Side-chain replacements in a minibinder against a bacterial ATP-binding cassette protein

A leucine on a surface loop of the target, a bacterial ATP-binding cassette domain-containing protein, stood out at this site, with nonpolar and aromatic side chains of the starting binder gathered around it. That binder had 68 residues in three helices.

Target sequence: MSALLAIEGLTVAYGAVPVVRDASLAVAAGEVLGLVGESGSGKSTLGMAVLGLLDPAARVEAGRIMLGSDDLLALPPASRRPLCGSTIALIPQEPMAALNPTLRIGRQLDLVLRQHGKGNAGARRRLAEDALASVMIADPPRILASYPFQLSGGQLQRVLIALAFALGPKLIIADEPTTALDMSAQGAVLDLLVSRARDEGAGVLLISHNLPLVRRYADRVAVMRRGAIVESGMAADVLAAPRHAYTSALIAALPANTPQRTPLPVPEV

Starting binder sequence: MTKKEEFEKQFERVLEIVDKRKIKDKEKIRSEAVDQFMLNATLADNDKEYEELYEIFKKFMEKVRKRK

Computed backbone of the complex, before any changes:
Amino acid sequence: MSALLAIEGLTVAYGAVPVVRDASLAVAAGEVLGLVGESGSGKSTLGMAVLGLLDPAARVEAGRIMLGSDDLLALPPASRRPLCGSTIALIPQEPMAALNPTLRIGRQLDLVLRQHGKGNAGARRRLAEDALASVMIADPPRILASYPFQLSGGQLQRVLIALAFALGPKLIIADEPTTALDMSAQGAVLDLLVSRARDEGAGVLLISHNLPLVRRYADRVAVMRRGAIVESGMAADVLAAPRHAYTSALIAALPANTPQRTPLPVPEV
Amino acid sequence: MTKKEEFEKQFERVLEIVDKRKIKDKEKIRSEAVDQFMLNATLADNDKEYEELYEIFKKFMEKVRKRK
Repeated sequence: MSALLAIEGLTVAYGAVPVVRDASLAVAAGEVLGLVGESGSGKSTLGMAVLGLLDPAARVEAGRIMLGSDDLLALPPASRRPLCGSTIALIPQEPMAALNPTLRIGRQLDLVLRQHGKGNAGARRRLAEDALASVMIADPPRILASYPFQLSGGQLQRVLIALAFALGPKLIIADEPTTALDMSAQGAVLDLLVSRARDEGAGVLLISHNLPLVRRYADRVAVMRRGAIVESGMAADVLAAPRHAYTSALIAALPANTPQRTPLPVPEV
Repeated sequence: MTKKEEFEKQFERVLEIVDKRKIKDKEKIRSEAVDQFMLNATLADNDKEYEELYEIFKKFMEKVRKRK
């Protein structure tokens, strides 16, 4: 078994308009695959297809999506419920939209931990505090007592990463997980995400338009344009010596002074 | 409030955030809806509740498609 997630010849269309065209990619356990491309390339649609959350107007016209031995496209919607959170976790672009603004962080984490059978109230509280500490949150009780609007985007994203790993997922879909964050927070969040995924053996599908971050954190990359994967391979190789003109153009459009990050301990926040 | 009513309200909050931030890109709005669905789906008690949430999600996606 060489792949955790395998997308094989996937074609998705809105009416007669294909938005994903014969796309194939695979993510191994513990591997980070960067899926890159400009807005409208189809990468979000591909992520939605894996989650079984395509727009009802979309049709899957060909292909398969395998998660282990499961053909995700063949599952009825209710059969996907056991996968949510405990097998496939999502790290969203806008963490505020993923959280209930009327509930304290601690309440929301407790509801999820309870639903997934994570012990009695005391055990779940300890798990939540430990999970927040594991993502370098310095004062877990204070964060648990906070509402989402009282936290920074970086703090919120760390909360969601902590929750995701507390559920023990096999696959993490990270959808533009740093786009709403400032540059200093982006590295810290990706460092945490990637290191935890590798330690836990989780596969990561990292959807991003930020090529420097993908080069730094992804093992492999797939470049998507107009619904098709036009190039893929080891991230370092593809981004240093692209073979497709589109990939070359994406790299050429990067700012000349892209910040170089030095590995540092992740700061507590 | 029922979980169904709470879920419908949470999707309306997606539109409130979208409007407040002046997001016009329907693909981005769909992505926010997917994020909200995944959170609520992790809280579904049984398959029937999940299917109710999924039906609400589908109606919301249709609403986004017809927006403007």

All structures and binding effects here were model predictions, and experiments might show something different.

For the variant with K28R, L39R, A41I and Y50E, predicted affinity declined sharply from that of the starting design, the first running best. No reliable pose emerged, leaving only the old contacts to reason from. Binder Tyr50 had lain against target Pro77, Ala78, Arg80, Arg81 and Cys84, and binder Leu39 against target Ala98. Charged side chains probably suited neither spot, and isoleucine may have crowded Cys84.

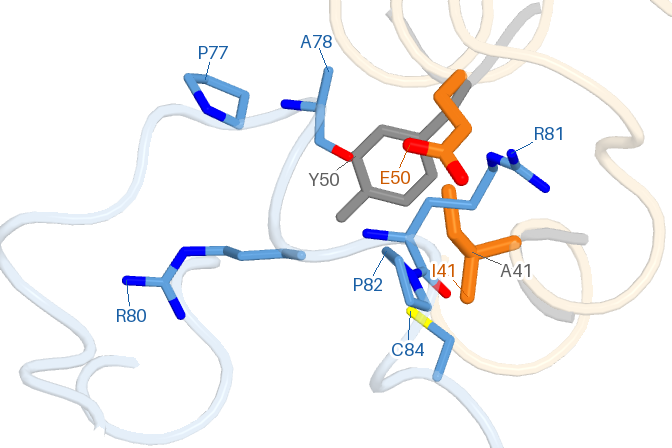
Y50E and A41I are overlaid on the earlier pose near target Pro77, Arg81 and Cys84, with old side chains gray, new ones orange and target residues blue. Throughout, dashed lines are the polar contacts of just the one model drawn; a bond that most other predictions lack is treated as absent in the text.

The complex bearing R30Q was predicted to be tighter than with the running best. On the binder's second helix, a salt bridge to target Asp55 became a hydrogen bond. Binder Arg65 already paired with that aspartate, so a neutral partner may have fitted better than another positive charge. This variant became the running best.

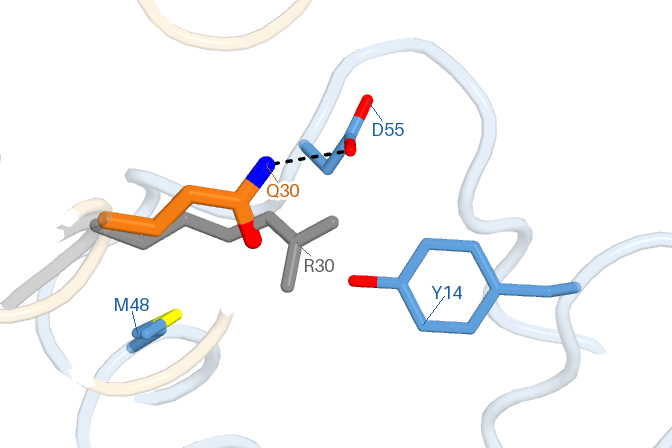
R30Q is shown beside target Tyr14, Met48 and Asp55.

The K28E, D35H, L39D and D47E variant fell far short of the running best in modelled binding, and its placement was uncertain. Binder Asp35 had rested on target Leu90 and Pro92 while hydrogen-bonding to the Gln93 backbone. Histidine may not have fitted there, and aspartate at binder position 39 put charge where a nonpolar contact had been.

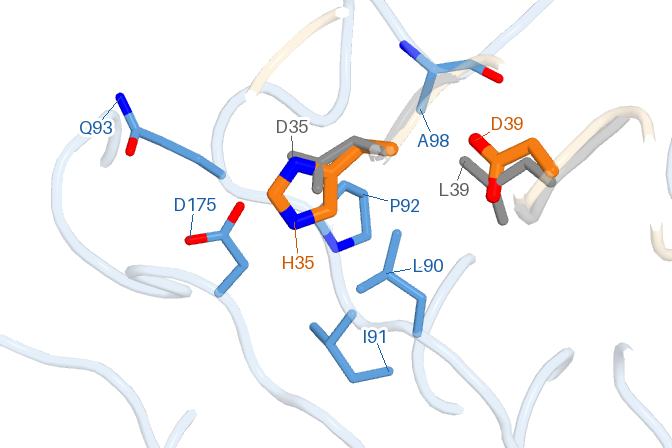
D35H and L39D are overlaid on the earlier pose near target Leu90, Pro92 and Ala98.

For R13W, E27F, M38V and L39E, the model expected binding to fall steeply and settled on no pose. Binder Met38 had reached into a hydrophobic patch formed by target Leu51, Leu53, Cys84 and Leu90. Valine was probably too short to fill it, although the charge at binder position 39 could equally have been responsible.

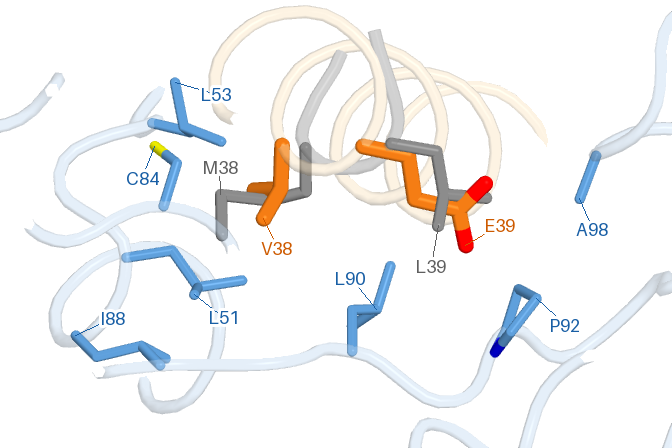
M38V and L39E are overlaid on the earlier pose near target Leu51, Leu53, Leu90 and Ala98.

Next came Q36M, Y54W, K58E and R65H, and this binder was predicted to bind much more weakly, with no dependable pose. Methionine could not make binder Gln36's side-chain hydrogen bond to the target Ala97 backbone, and histidine was unlikely to keep binder Arg65's salt bridge. Tryptophan also added bulk where binder Tyr54 had met target Leu53 and Pro77.

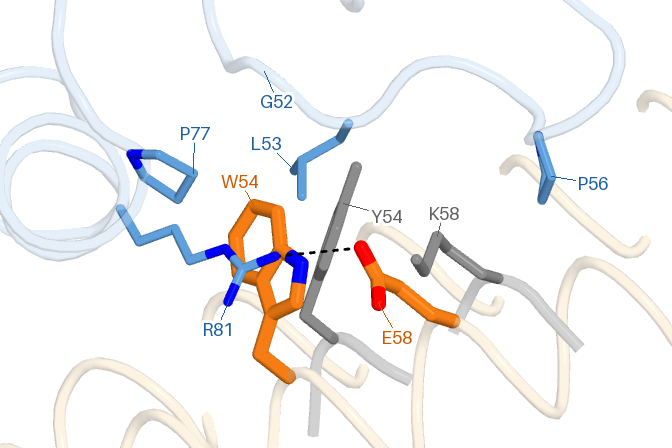
Y54W and K58E are shown with target Leu53, Pro56 and Pro77.

With R13N, F37L, D45S and F57K, computed affinity dropped a long way, and the binder could not be placed with confidence. Its Phe37 and Phe57 had both pressed on target Leu53. Replacing those rings, one with a charged lysine, plausibly broke up the nonpolar cover over the leucine.

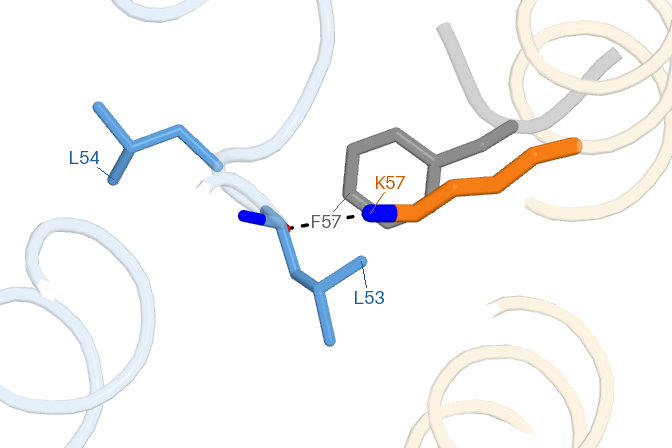
F57K is shown next to target Leu53 and Leu54.

The complex bearing S31V, F37S, N46Q and K58F was expected to be far looser, and its geometry remained uncertain. Valine lacked the hydroxyl through which binder Ser31 had bonded to target Asp175, while serine at binder position 37 offered little surface to target Leu53. Either loss could have mattered.

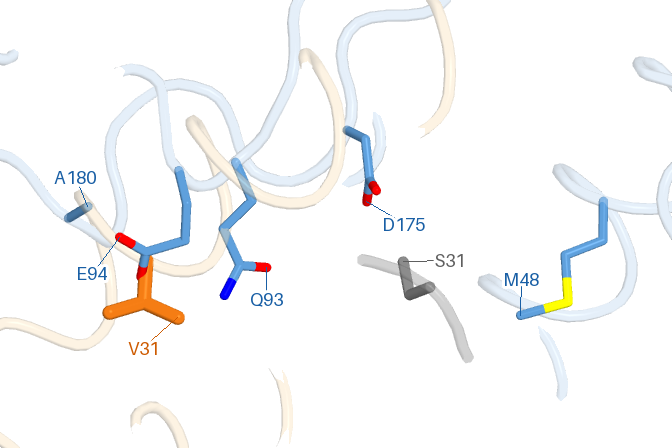
S31V is overlaid on the earlier pose near target Met48, Gln93 and Asp175.

The K3F, E27D, D45P and D47E variant greatly underperformed the running best in predicted binding and gave no trustworthy pose. Binder Glu27 had touched target Ser44, and binder Asp47 had paired with target Arg81. Both replacements kept the charge but altered the reach, and proline may have distorted the loop before the third helix. The contacts identified no clear cause.

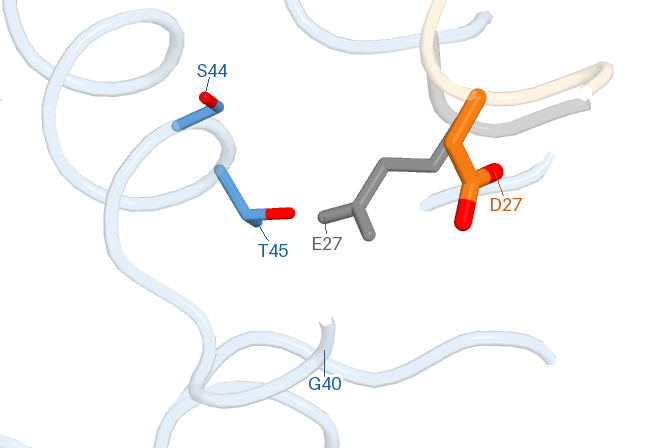
E27D is shown with target Gly40, Ser44 and Thr45.

For Q30K, F37M, A41G and K58E, the model expected a large fall in binding and left the pose unresolved. Lysine restored positive charge near target Asp55, and methionine replaced a ring on target Leu53. Glycine removed the methyl group that had touched target Cys84 and may also have destabilized the second helix.

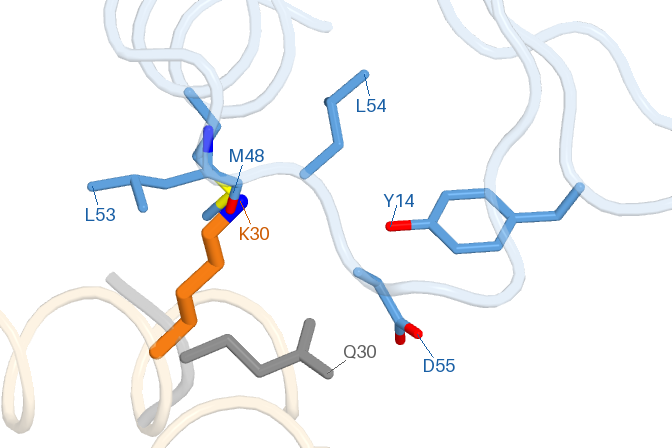
Q30K is overlaid on the earlier pose near target Met48, Leu53 and Asp55.

The variant carrying D25G, E32M, Y50I and R65N was predicted to bind far more weakly. Binder Ile50 touched only target Arg81, whereas tyrosine had also covered Pro77, Ala78 and Arg80, and the nearby salt bridge from binder Asp47 disappeared. Binder Asn65 held target Asp55 by a hydrogen bond instead of a salt bridge. A poorer grip along the third helix seemed the likeliest explanation.

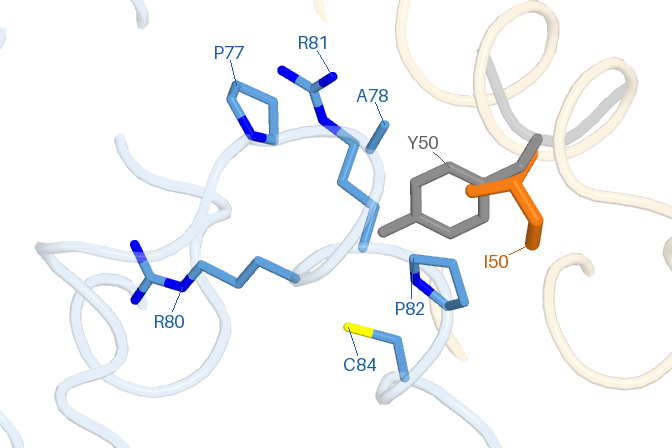
Y50I is shown against target Pro77, Ala78, Arg80 and Arg81.

For the Q10N, R13F, S31R and L39I variant, predicted affinity improved. Where serine had only hydrogen-bonded to target Asp175, binder Arg31 formed a salt bridge with it, bonded to target Gln93 and lay along Ser44 and Met48. The close approach of like charges between binder Asp35 and target Asp175 also vanished. Binder Phe13 settled onto target Pro101, which arginine had merely grazed, and binder Ile39 kept the contact with target Ala98. No replacement could be credited alone, and all four entered the running best.

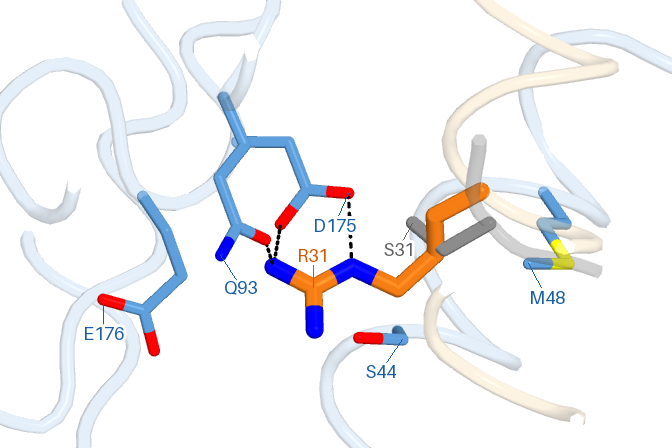
S31R is shown among target Ser44, Met48, Gln93 and Asp175.

With R21K, M38I, Y50S and R65M, the complex was predicted to be much looser, and no convincing pose was found. Branched isoleucine may have fitted the hydrophobic patch less well than binder Met38's flexible chain. Serine could hardly cover the surface under binder Tyr50, and methionine had no charge to offer target Asp55.

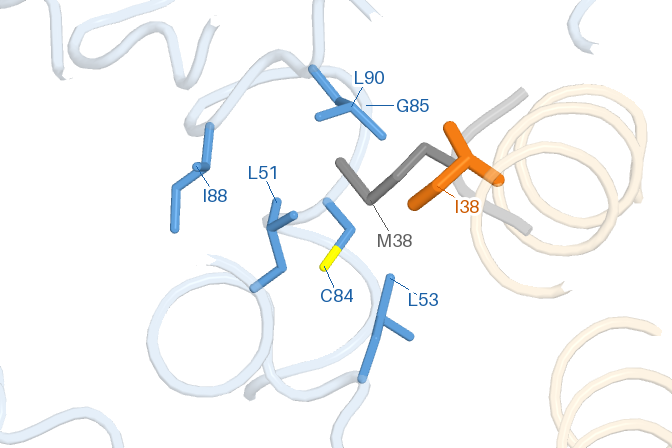
M38I is shown with target Leu51, Leu53, Cys84 and Leu90.

The Q36N variant underperformed the running best in modelled binding. Its amide still bonded to the target Ala97 backbone, but binder Phe13 lost target Pro101, and binder Ile17 lost target Met96 and Ala97. Keeping that bond with a side chain one methylene shorter may have shifted the binder at the first helix's expense.

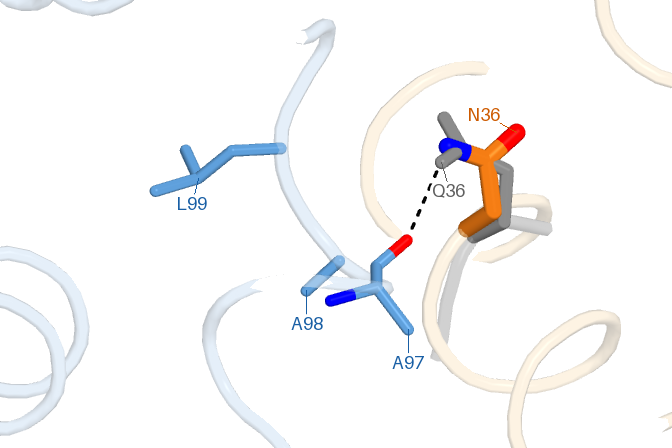
Q36N is shown beside target Ala97, Ala98 and Leu99.

For R31Q, E32F, V34I and D35F, the model expected binding to fall. Binder Phe35 spread over target Leu90, Pro92 and Ala98, but binder Gln31 exchanged arginine's broad network for a hydrogen bond to target Asp175. Binder Ile17 and Arg21 also lost their contacts. The added nonpolar surface apparently did not repay these losses.

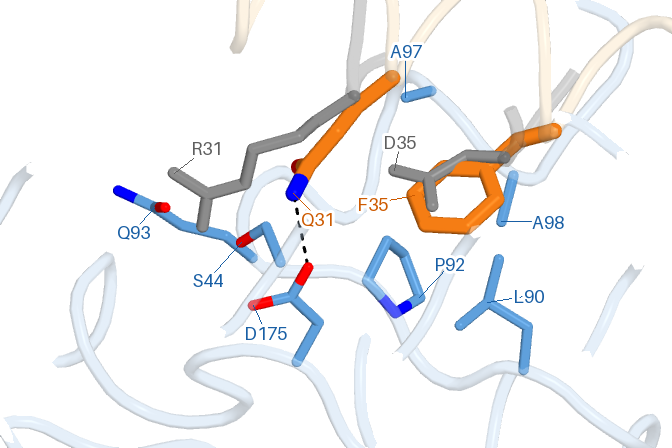
D35F and R31Q are shown with target Leu90, Pro92, Gln93 and Asp175.

Next came R21K, K28R, E32M and A44T, and this binder was predicted to bind more strongly. Binder Met32 kept glutamate's packing against target Glu94 and Ala97 without its repelling charge, while binder Lys21 retained a salt bridge to Glu94 and binder Arg28 added another. In the binder's loop, Thr44 kept the backbone bonds to target Arg81 and Gln115 and added a side-chain bond to Arg81. Together these gains probably outweighed the loss of binder Arg31's salt bridge, and the variant became the running best.

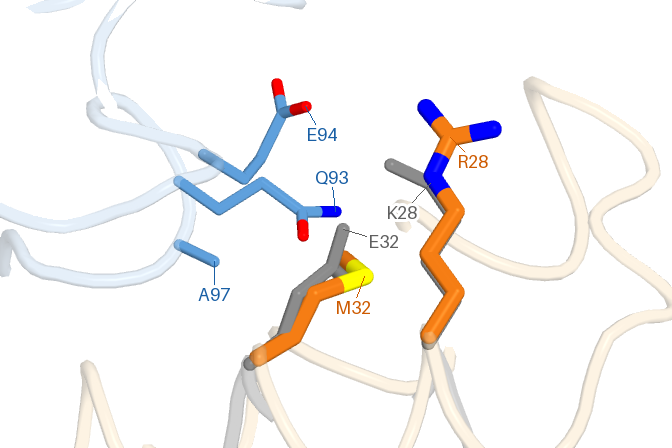
E32M and K28R are shown near target Gln93, Glu94 and Ala97.

For the M61R variant, computed affinity declined. This third-helix position traded packing against target Asp55 for a hydrogen bond to the target Leu53 backbone. Meanwhile binder Gln30 lost its bond to Asp55, and binder Arg31 moved from target Ser44 toward Leu90 and Ile91, suggesting that the new arginine disturbed a useful arrangement.

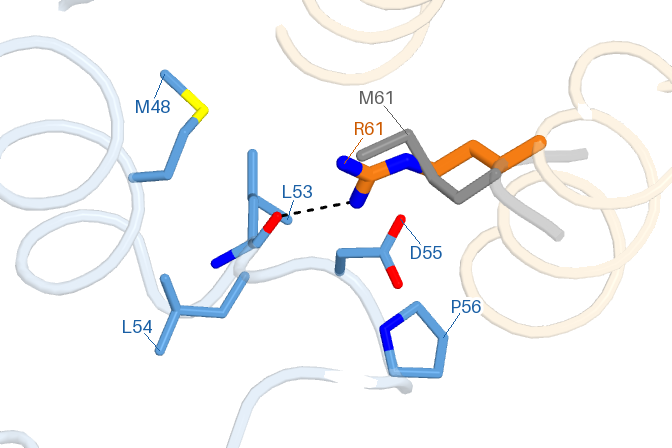
M61R is shown with target Leu53, Asp55 and Pro56.

The complex bearing Q30F, M38W, D45Y and Y50I was expected to be far looser. Binder Trp38 reached target Ile88 and Ala89 but gave up Leu53, and binder Phe30 could not hydrogen-bond to target Asp55. Binder Ile50 again touched only target Arg81, which also lost its bonds to binder Thr44. The damage was probably shared among these sites.

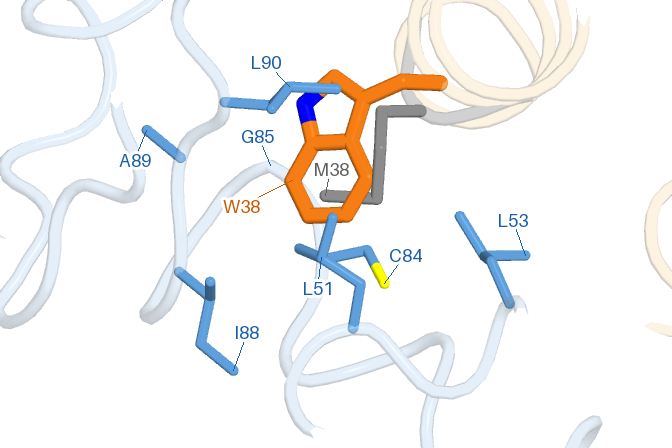
M38W is shown among target Leu51, Leu53, Cys84, Ile88 and Leu90.

The K21Y, T42N, D45H and R65H variant trailed the running best in predicted binding. Binder Asn42 gained packing on target Val112 and a hydrogen bond to His116, and binder His45 kept the backbone bond to target Arg81. However, binder positions 21 and 65 surrendered their salt bridges to target Glu94 and Asp55, which likely cost more.

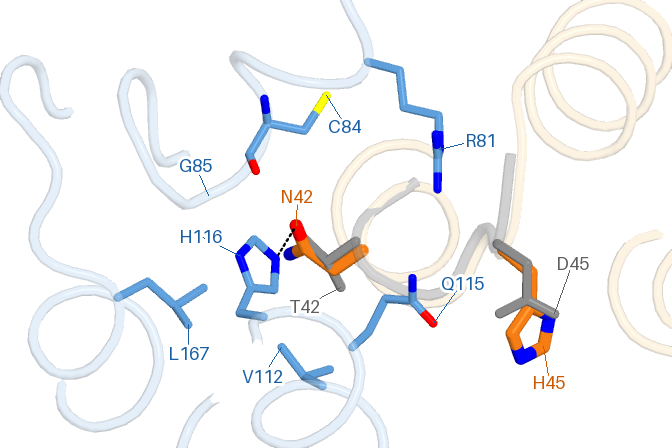
T42N and D45H are shown with target Arg81, Val112, Gln115 and His116.

The best design overall carried Q10N, R13F, R21K, K28R, R30Q, S31R, E32M, L39I and A44T. It was predicted to bind far better than the starting binder, through a confidently modelled interface.

Final binder sequence: MTKKEEFEKNFEFVLEIVDKKKIKDKERIQRMAVDQFMINATLTDNDKEYEELYEIFKKFMEKVRKRK

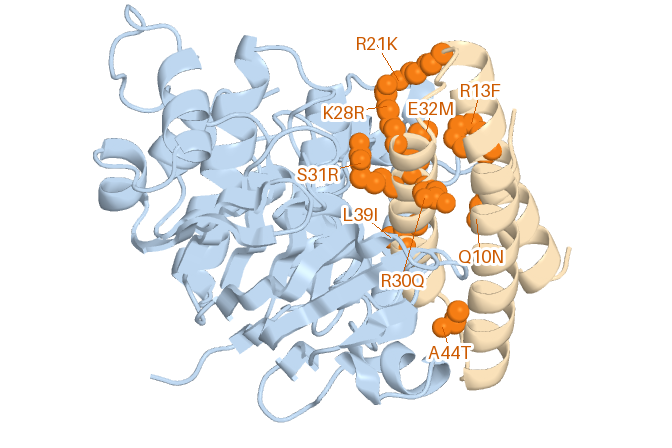
The whole final complex is shown with the target pale blue, the binder pale orange and the side chains that differ from the start as orange spheres.

The predictions favored a nonpolar center, with binder Met38 in the target's hydrophobic patch, binder Val34, Phe37, Tyr54 and Phe57 around target Leu53, and binder Tyr50 across target Pro77 to Cys84. The best design also placed Ile39 on target Ala98 and Phe13 on target Pro101.

Around that center, they favored matched polar partners. Target Glu94 suited positive residues at binder positions 21 and 28 with a neutral one at 32, and target Asp55 suited binder Gln30 and Arg65. Binder Arg31 reached target Ser44 and Gln93, binder Gln36 the target Ala97 backbone, and binder Thr44 and Asp47 target Arg81.

Single replacements argued against arginine at binder positions 30 and 61 and against shortening Gln36. Less certainly, because the changes came in groups, the predictions disfavored charge at binder position 39, branched or bulky substitutes for Met38, loss of the rings at 37, 50 and 57, and loss of the positive charge at 65.